User: How can a nanobody grip a surface where acidic and basic side chains crowd around a few nonpolar ones? The site is a helix and nearby loops on glucosamine 6-phosphate N-acetyltransferase from Rhodosorus marinus.

Target: MEAFKVRYMESEDYDRGLFEVLQQLTTSPKVERQVFEKLLEEVKSDGYYHWMVVEVDGLVVGCGSLVVERKLIHSCGLVGHVEDVVVDESVRGKGAGKALIKKLSEKAKEVGCYKAILDCQDDRVPFYEKCDYNRRGAQMALYF

Starting nanobody: EVQLVESGGGLVQAGGSLRLSCVASGIDLEDFSMAWYRQPPGNERDWVATIFDDKAAYADSVKGRFTVSRDNAKNTLYLQMNSLEPEDTATYYCWDVDAKIWGQGTLVTVSS

Predicted starting complex, target first:
Amino acid sequence: MEAFKVRYMESEDYDRGLFEVLQQLTTSPKVERQVFEKLLEEVKSDGYYHWMVVEVDGLVVGCGSLVVERKLIHSCGLVGHVEDVVVDESVRGKGAGKALIKKLSEKAKEVGCYKAILDCQDDRVPFYEKCDYNRRGAQMALYF
Amino acid sequence: EVQLVESGGGLVQAGGSLRLSCVASGIDLEDFSMAWYRQPPGNERDWVATIFDDKAAYADSVKGRFTVSRDNAKNTLYLQMNSLEPEDTATYYCWDVDAKIWGQGTLVTVSS
């Protein structure tokens, strides 16, 4: 199993295949460079968004997000939300997804979250259970 | 080229058992989330079970009756189906959740 480098997203990732990987998750038109770079700078400065990528040979082959939520409950505790996880088809089945989830989960613990949570489809549950997540309920969505 | 080939389907009486097999080529099954789906006649495909590494999950309708497993040396995914009911009648498909590849399906018919 290859060791995968998981690191924070950088502005240069615009040219390293980031949006090609994101398009494998959902509809993600490539935004203008200055829009991406401004948003990335804002995310870095507020400290509650941790956008990470998986890099192989200078190319982005995966990405995911940790969103840190402040709560009044649990003594004003923090909860990490793992979102927008995708790996490129070329590295599926090679441990890239597991490496990404482990890094995001470790970051959640490091910044003081008392738990990390996510949602997934039923057929993905064993994958996240191997990443030490446990099934806790159902996702509900309202689309406008 | 990646291929998934199911087998083991057939006609069985209610209360009976069957074991389905899915042989993979072009990939090592142990590296992937592997699932069974089933498509009842005239209906959509429904998730049945998934295995990844040593973890498995099941649809509520099959829990306690079906067991997903694999033999990595044979690169084969299994679905052991016990206490079969007429409602289990469907074409069963092997699905690689990560690579998004379907097998051809194997028909299971459970008679009352």
């Amino acid at each position: 199993m290859e060791a995968f480098k998981v690191r924070y997203m950088e502005s240069e990732d615009y040219d390293r295949g980031l949006f090609e990987v994101l398009q494998q998750l959902t509809t993600s038109p490539k935004v203008e460079r200055q829009v991406f770079e401004k948003l990335l700078e804002e995310v870095k400065s507020d400290g509650y968004y941790h956008w990470m990528v998986v890099e192989v040979d200078g190319l982005v082959v995966g990405c995911g997000s940790l969103v840190v939520e402040r709560k009044l409950i649990h003594s004003c505790g923090l909860v990490g939300h793992v979102e927008d996880v995708v790996v490129d088809e070329s590295v599926r089945g090679k441990g890239a997804g597991k490496a990404l989830i482990k890094k995001l989960s470790e970051k959640a613990k490091e910044v003081g979250c008392y738990k990390a949570i996510l949602d997934c489809q039923d057929d993905r549950v064993p994958f996240y259970e191997k990443c030490d997540y446990n099934r806790r309920g159902a996702q509900m969505a309202l689309y406008f | 080229e990646v291929q998934l080939v199911e087998s083991g389907g057939g006609l069985v009486q209610a209360g009976g058992s069957l074991r389905l097999s899915c042989v993979a080529s072009g990939i090592d099954l142990e590296d992937f989330s592997m699932a069974w789906y089933r498509q009842p006649p005239g209906n959509e495909r429904d998730w049945v079970a998934t295995i990844f590494d040593d973890k498995a999950a099941y649809a509520d309708s099959v829990k306690g009756r079906f067991t997903v497993s694999r033999d990595n040396a044979k690169n084969t995914l299994y679905l052991q189906m016990n206490s079969l009911e007429p409602e289990d009648t469907a074409t069963y498909y092997c699905w690689d959740v990560d690579a998004k590849i379907w097998g051809q399906g194997t028909l299971v018919t459970v008679s009352s």

Advisor: It has to match the charges while covering the nonpolar patches. All structures and outcomes here come from prediction, so real binding may differ. Numbering is sequential along each chain, without an antibody scheme. Mutations are always in the binder, and each trial is compared with the parent, the best design so far.

User: The first trial changes D to T at position 28, I to V at position 51 and K to S at position 55. D28 has no steady contact, I51 grazes target P126, and K55 lies against target P126, E129 and K130. Is this an upgrade?

Advisor: No, it's a predicted downgrade, and the parent stays. No reliable pose emerges, and the three effects can't be separated.

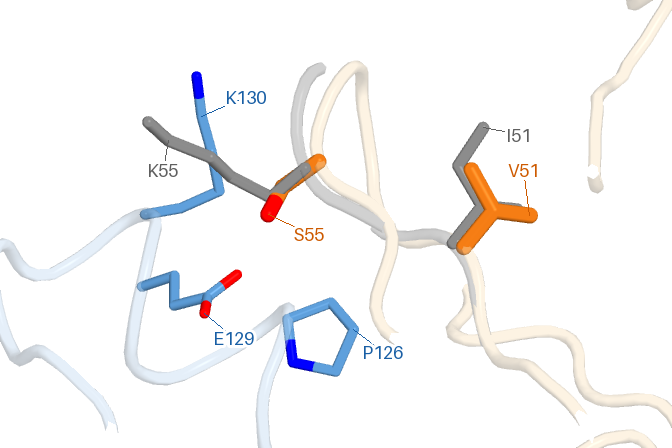
K to S at position 55 and I to V at position 51 near target P126, E129 and K130, with old side chains gray, new ones orange and target residues blue. Here and below, any dashes link polar atoms that lie close in one sampled model; the discussion ignores those that don't recur across predictions.

User: In CDR2, D54 forms a salt bridge with target K130. Would you expect D to Q at position 54 to help engagement?

Advisor: No, it should greatly hinder engagement. The binder's placement becomes uncertain, possibly because a neutral amide attracts lysine less than a carboxylate does.

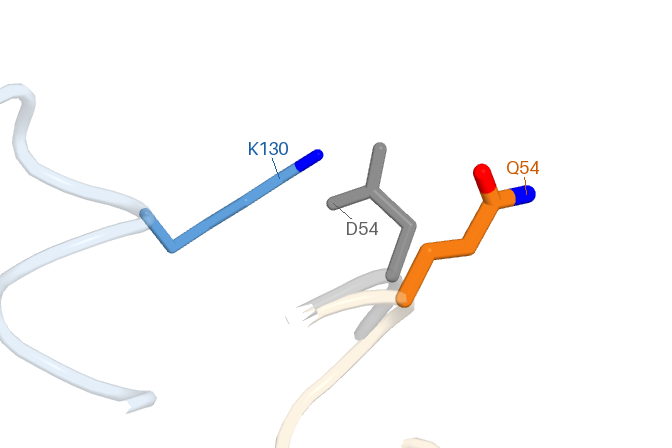
D to Q at position 54, with target K130.

User: Predict the outcome of D to T at position 28 alone, a CDR1 residue with no steady target contact.

Advisor: Complex formation is predicted to be strongly disfavoured, with no dependable pose. Contacts don't explain this, though the aspartate may help shape the loop.

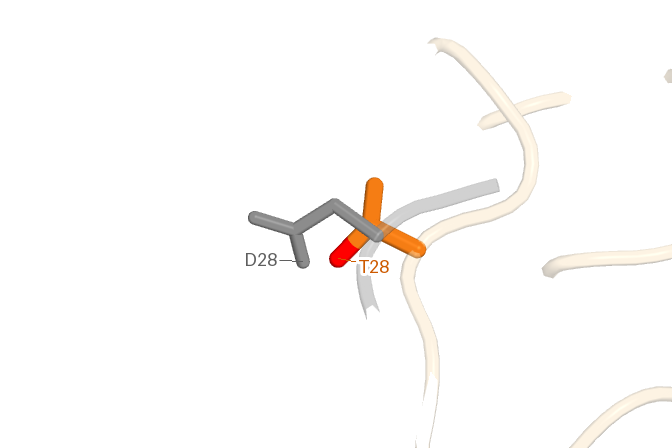
D to T at position 28, with no target residue close enough to draw.

User: Take F to Y at position 32, T to R at position 50 and D to F at position 53. F32 rests on target R92 and G93, T50 touches target P126 and hydrogen-bonds to the D123 backbone, and D53 pairs with target K130. Can this variant out-bind the parent?

Advisor: No, it's predicted to fall far short and finds no convincing fit. Crowding or the lost charge pair could each be responsible.

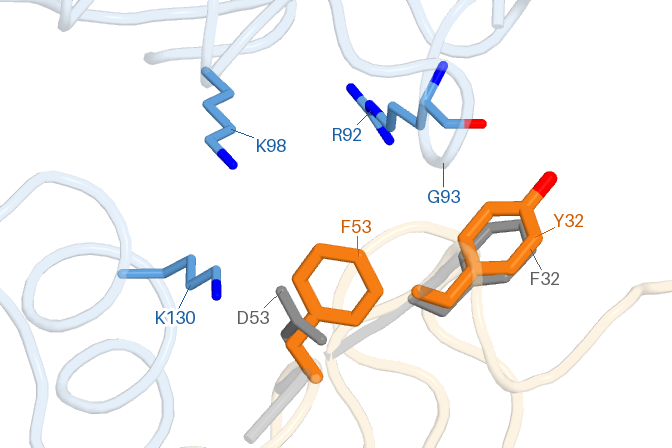
F to Y at position 32 and D to F at position 53, overlaid on the parent's pose, with target R92, G93, K98 and K130.

User: Now F to V at position 32, D to W at position 53 and A to S at position 57, where alanine sits against target V125 and P126. Does this bind less or more avidly?

Advisor: Much less avidly, by prediction, and its pose is unresolved. Position 53 again loses its acid, but no mutation is isolated.

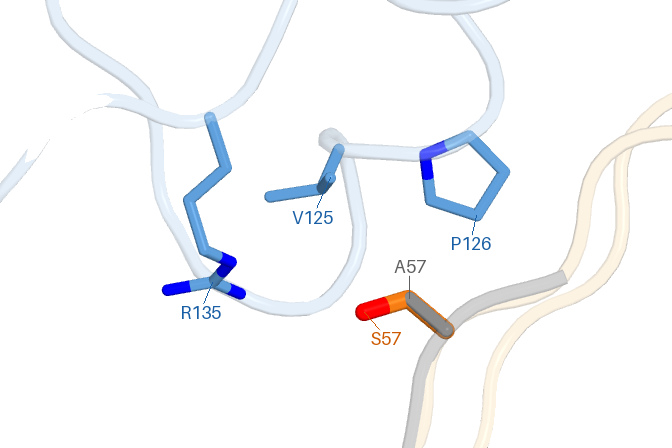
A to S at position 57, with target V125, P126 and R135.

User: V97 in CDR3 nestles against target D123 and R124. Does V to W at position 97 make a stronger binder?

Advisor: No, it's predicted to be far weaker, with no trustworthy placement. The indole may be too large for this space.

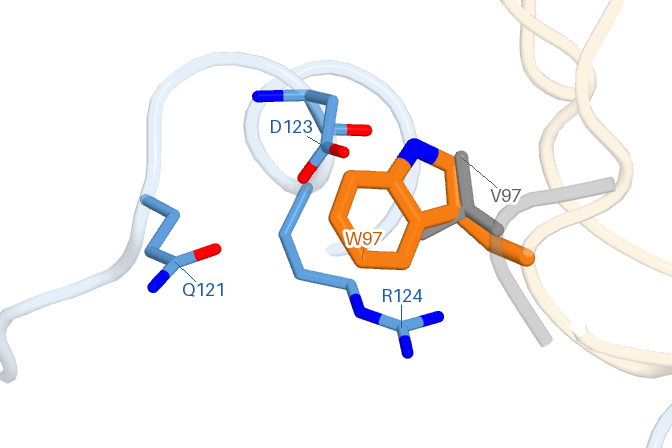
V to W at position 97, overlaid on the parent's pose, with target Q121, D123 and R124.

User: Consider L to I at position 29, K to S at position 55 and A to L at position 99. Only K55 has steady contacts, with target P126, E129 and K130. Is this an upgrade?

Advisor: Yes, it's a large predicted upgrade, and all three mutations enter the new parent. S55 still touches P126 and K130 and hydrogen-bonds to E129. L99 brushes target E89, while I29 makes no steady contact. Binder K100 also no longer lies close to target R92. Less repulsion between positive charges may contribute, but the credit belongs to the set.

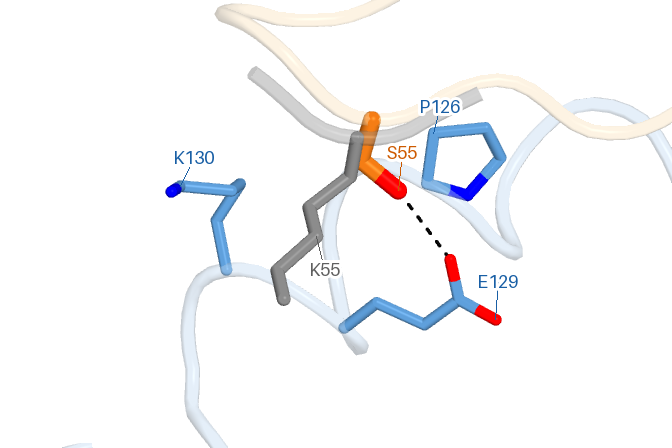
K to S at position 55, with target P126, E129 and K130.

User: Next come D to Y at position 54, A to F at position 57 and V to Q at position 97. The old residues contact target K130, V125 and P126, and D123 and R124, respectively, with a hydrogen bond from V97's backbone to R124. Should this help engagement?

Advisor: No, it should hinder engagement badly, so the parent stands. The pose is uncertain, and added bulk or lost charge could be the cause.

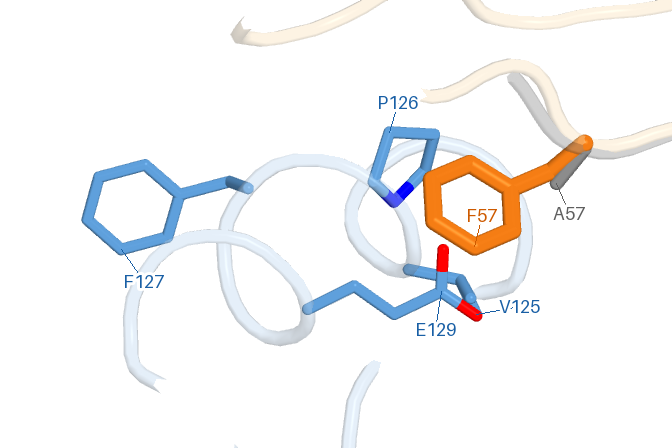
A to F at position 57, overlaid on the parent's pose, with target V125, P126, F127 and E129.

User: F52 in CDR2 covers target P126, F127 and K130. Predict the outcome of F to D at position 52.

Advisor: Complex formation is predicted to be disfavoured. D52 touches the same residues and gains a salt bridge to K130, but D54 loses its own and S55 loses contact with that lysine. The design seems merely to move a charge pair while giving up a ring.

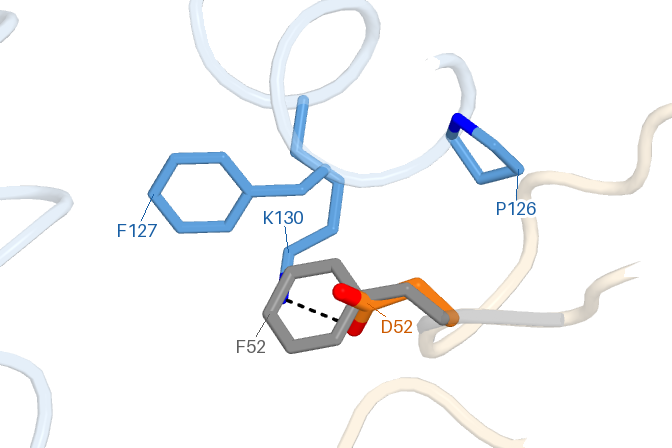
F to D at position 52, with target P126, F127 and K130.

User: Can F to I at position 52, facing that same patch, out-bind the parent?

Advisor: No, it falls far short in the prediction, without a settled pose. Being nonpolar seems insufficient: a flat ring probably fits against proline and phenylalanine better than a branched chain does.

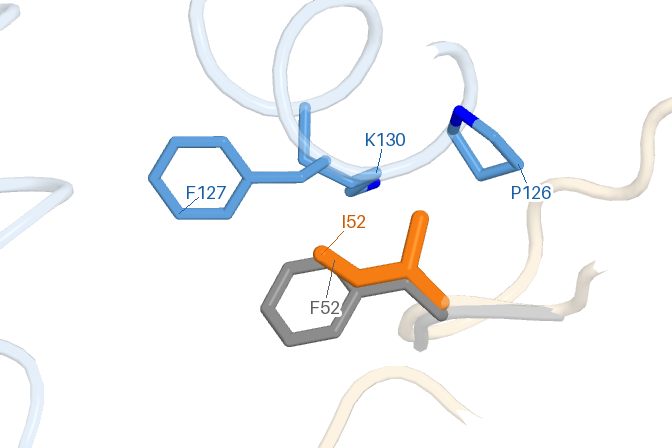
F to I at position 52, overlaid on the parent's pose, with target P126, F127 and K130.

User: What of I to Y at position 51, D to A at position 53 and A to Y at position 57? I51 skims target P126, D53 pairs with K130, and A57 meets V125 and P126. Less or more avid?

Advisor: Far less avid, as modelled, with no clear docking position. The two new rings or the missing acid might explain it.

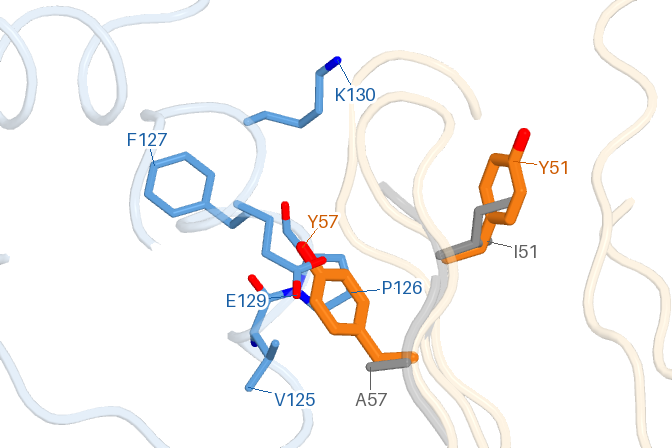
A to Y at position 57 and I to Y at position 51, overlaid on the parent's pose, with target V125, P126, F127, E129 and K130.

User: S55 touches target P126 and K130 and hydrogen-bonds to E129. Does S to R at position 55 give a stronger binder?

Advisor: No, it's predicted to be weaker. R55 lies against all three but forms neither that hydrogen bond nor a salt bridge. Its positive charge may sit poorly beside K130.

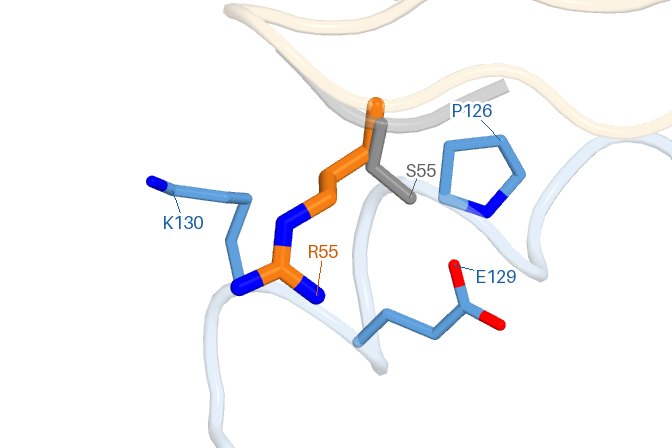
S to R at position 55, with target P126, E129 and K130.

User: Is F to Q at position 52, replacing the ring over target P126, F127 and K130, an upgrade?

Advisor: No, it's a steep predicted downgrade, and no firm pose remains. Glutamine offers neither the ring nor aspartate's charge, which may have partly compensated.

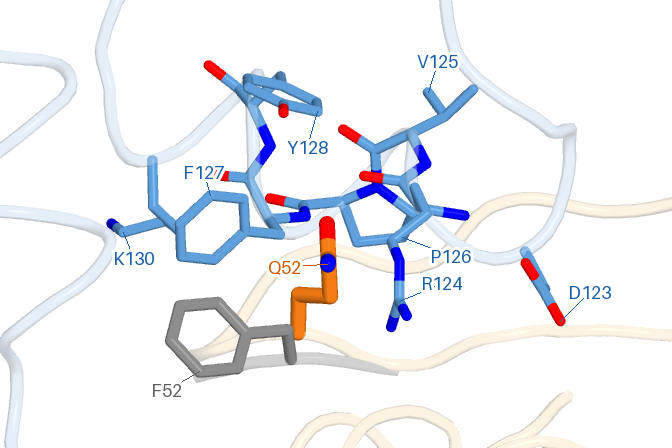
F to Q at position 52, overlaid on the parent's pose, with target D123, R124, V125, P126, F127, Y128 and K130.

User: Would D to Y at position 54 alone, replacing a salt-bridge partner of target K130, help engagement?

Advisor: No, it should hinder engagement severely, leaving the placement doubtful. Both neutral replacements fare badly, suggesting that the acid matters here.

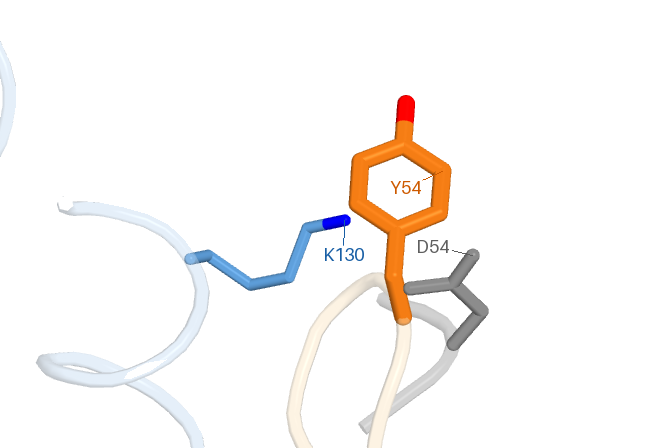
D to Y at position 54, overlaid on the parent's pose, with target K130.

User: Predict the outcome of S to Y at position 55, where serine touches target P126 and K130 and hydrogen-bonds to E129.

Advisor: Complex formation is predicted to be favoured, and this becomes the parent. Y55 lies against all three residues, probably supplying broad coverage without positive charge. The serine's hydrogen bond and D54's salt bridge both disappear, so that bridge alone may not explain D54's value.

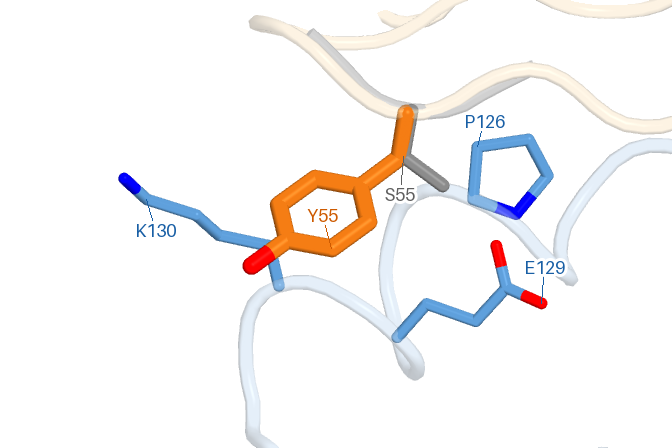
S to Y at position 55, with target P126, E129 and K130.

User: Which design is best overall, and what does this target want?

Advisor: The best carries L to I at position 29, K to Y at position 55 and A to L at position 99, where leucine now rests on target R92. It is predicted to bind far better than the start, with moderate confidence in its interface.

Final nanobody: EVQLVESGGGLVQAGGSLRLSCVASGIDIEDFSMAWYRQPPGNERDWVATIFDDYAAYADSVKGRFTVSRDNAKNTLYLQMNSLEPEDTATYYCWDVDLKIWGQGTLVTVSS

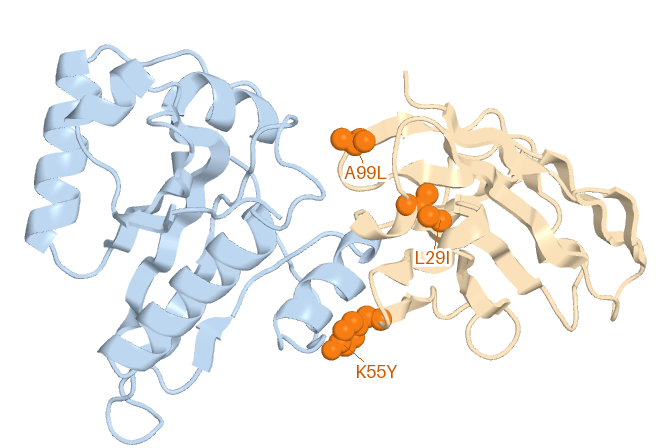
The final complex, with the target pale blue, the binder pale orange and side chains that differ from the start as orange spheres.

The predictions favour aromatic rings at binder positions 52 and 55, around target P126 and K130, and aspartate at position 54. D53's salt bridge to K130 and the small A57 against V125 and P126 look worth keeping, though neither is changed alone.

Elsewhere, binder Y37, T50 and W95 hydrogen-bond to target D123, with W47 and the compact V97 alongside. Binder D98 pairs with target R124, and F32 covers R92 and G93. These are modelled contacts, mostly untested individually.

The predictions argue against losing the ring at position 52, neutralising position 54, placing positive charge at position 55, putting tryptophan at position 97, or swapping D28 for threonine despite its lack of steady contact.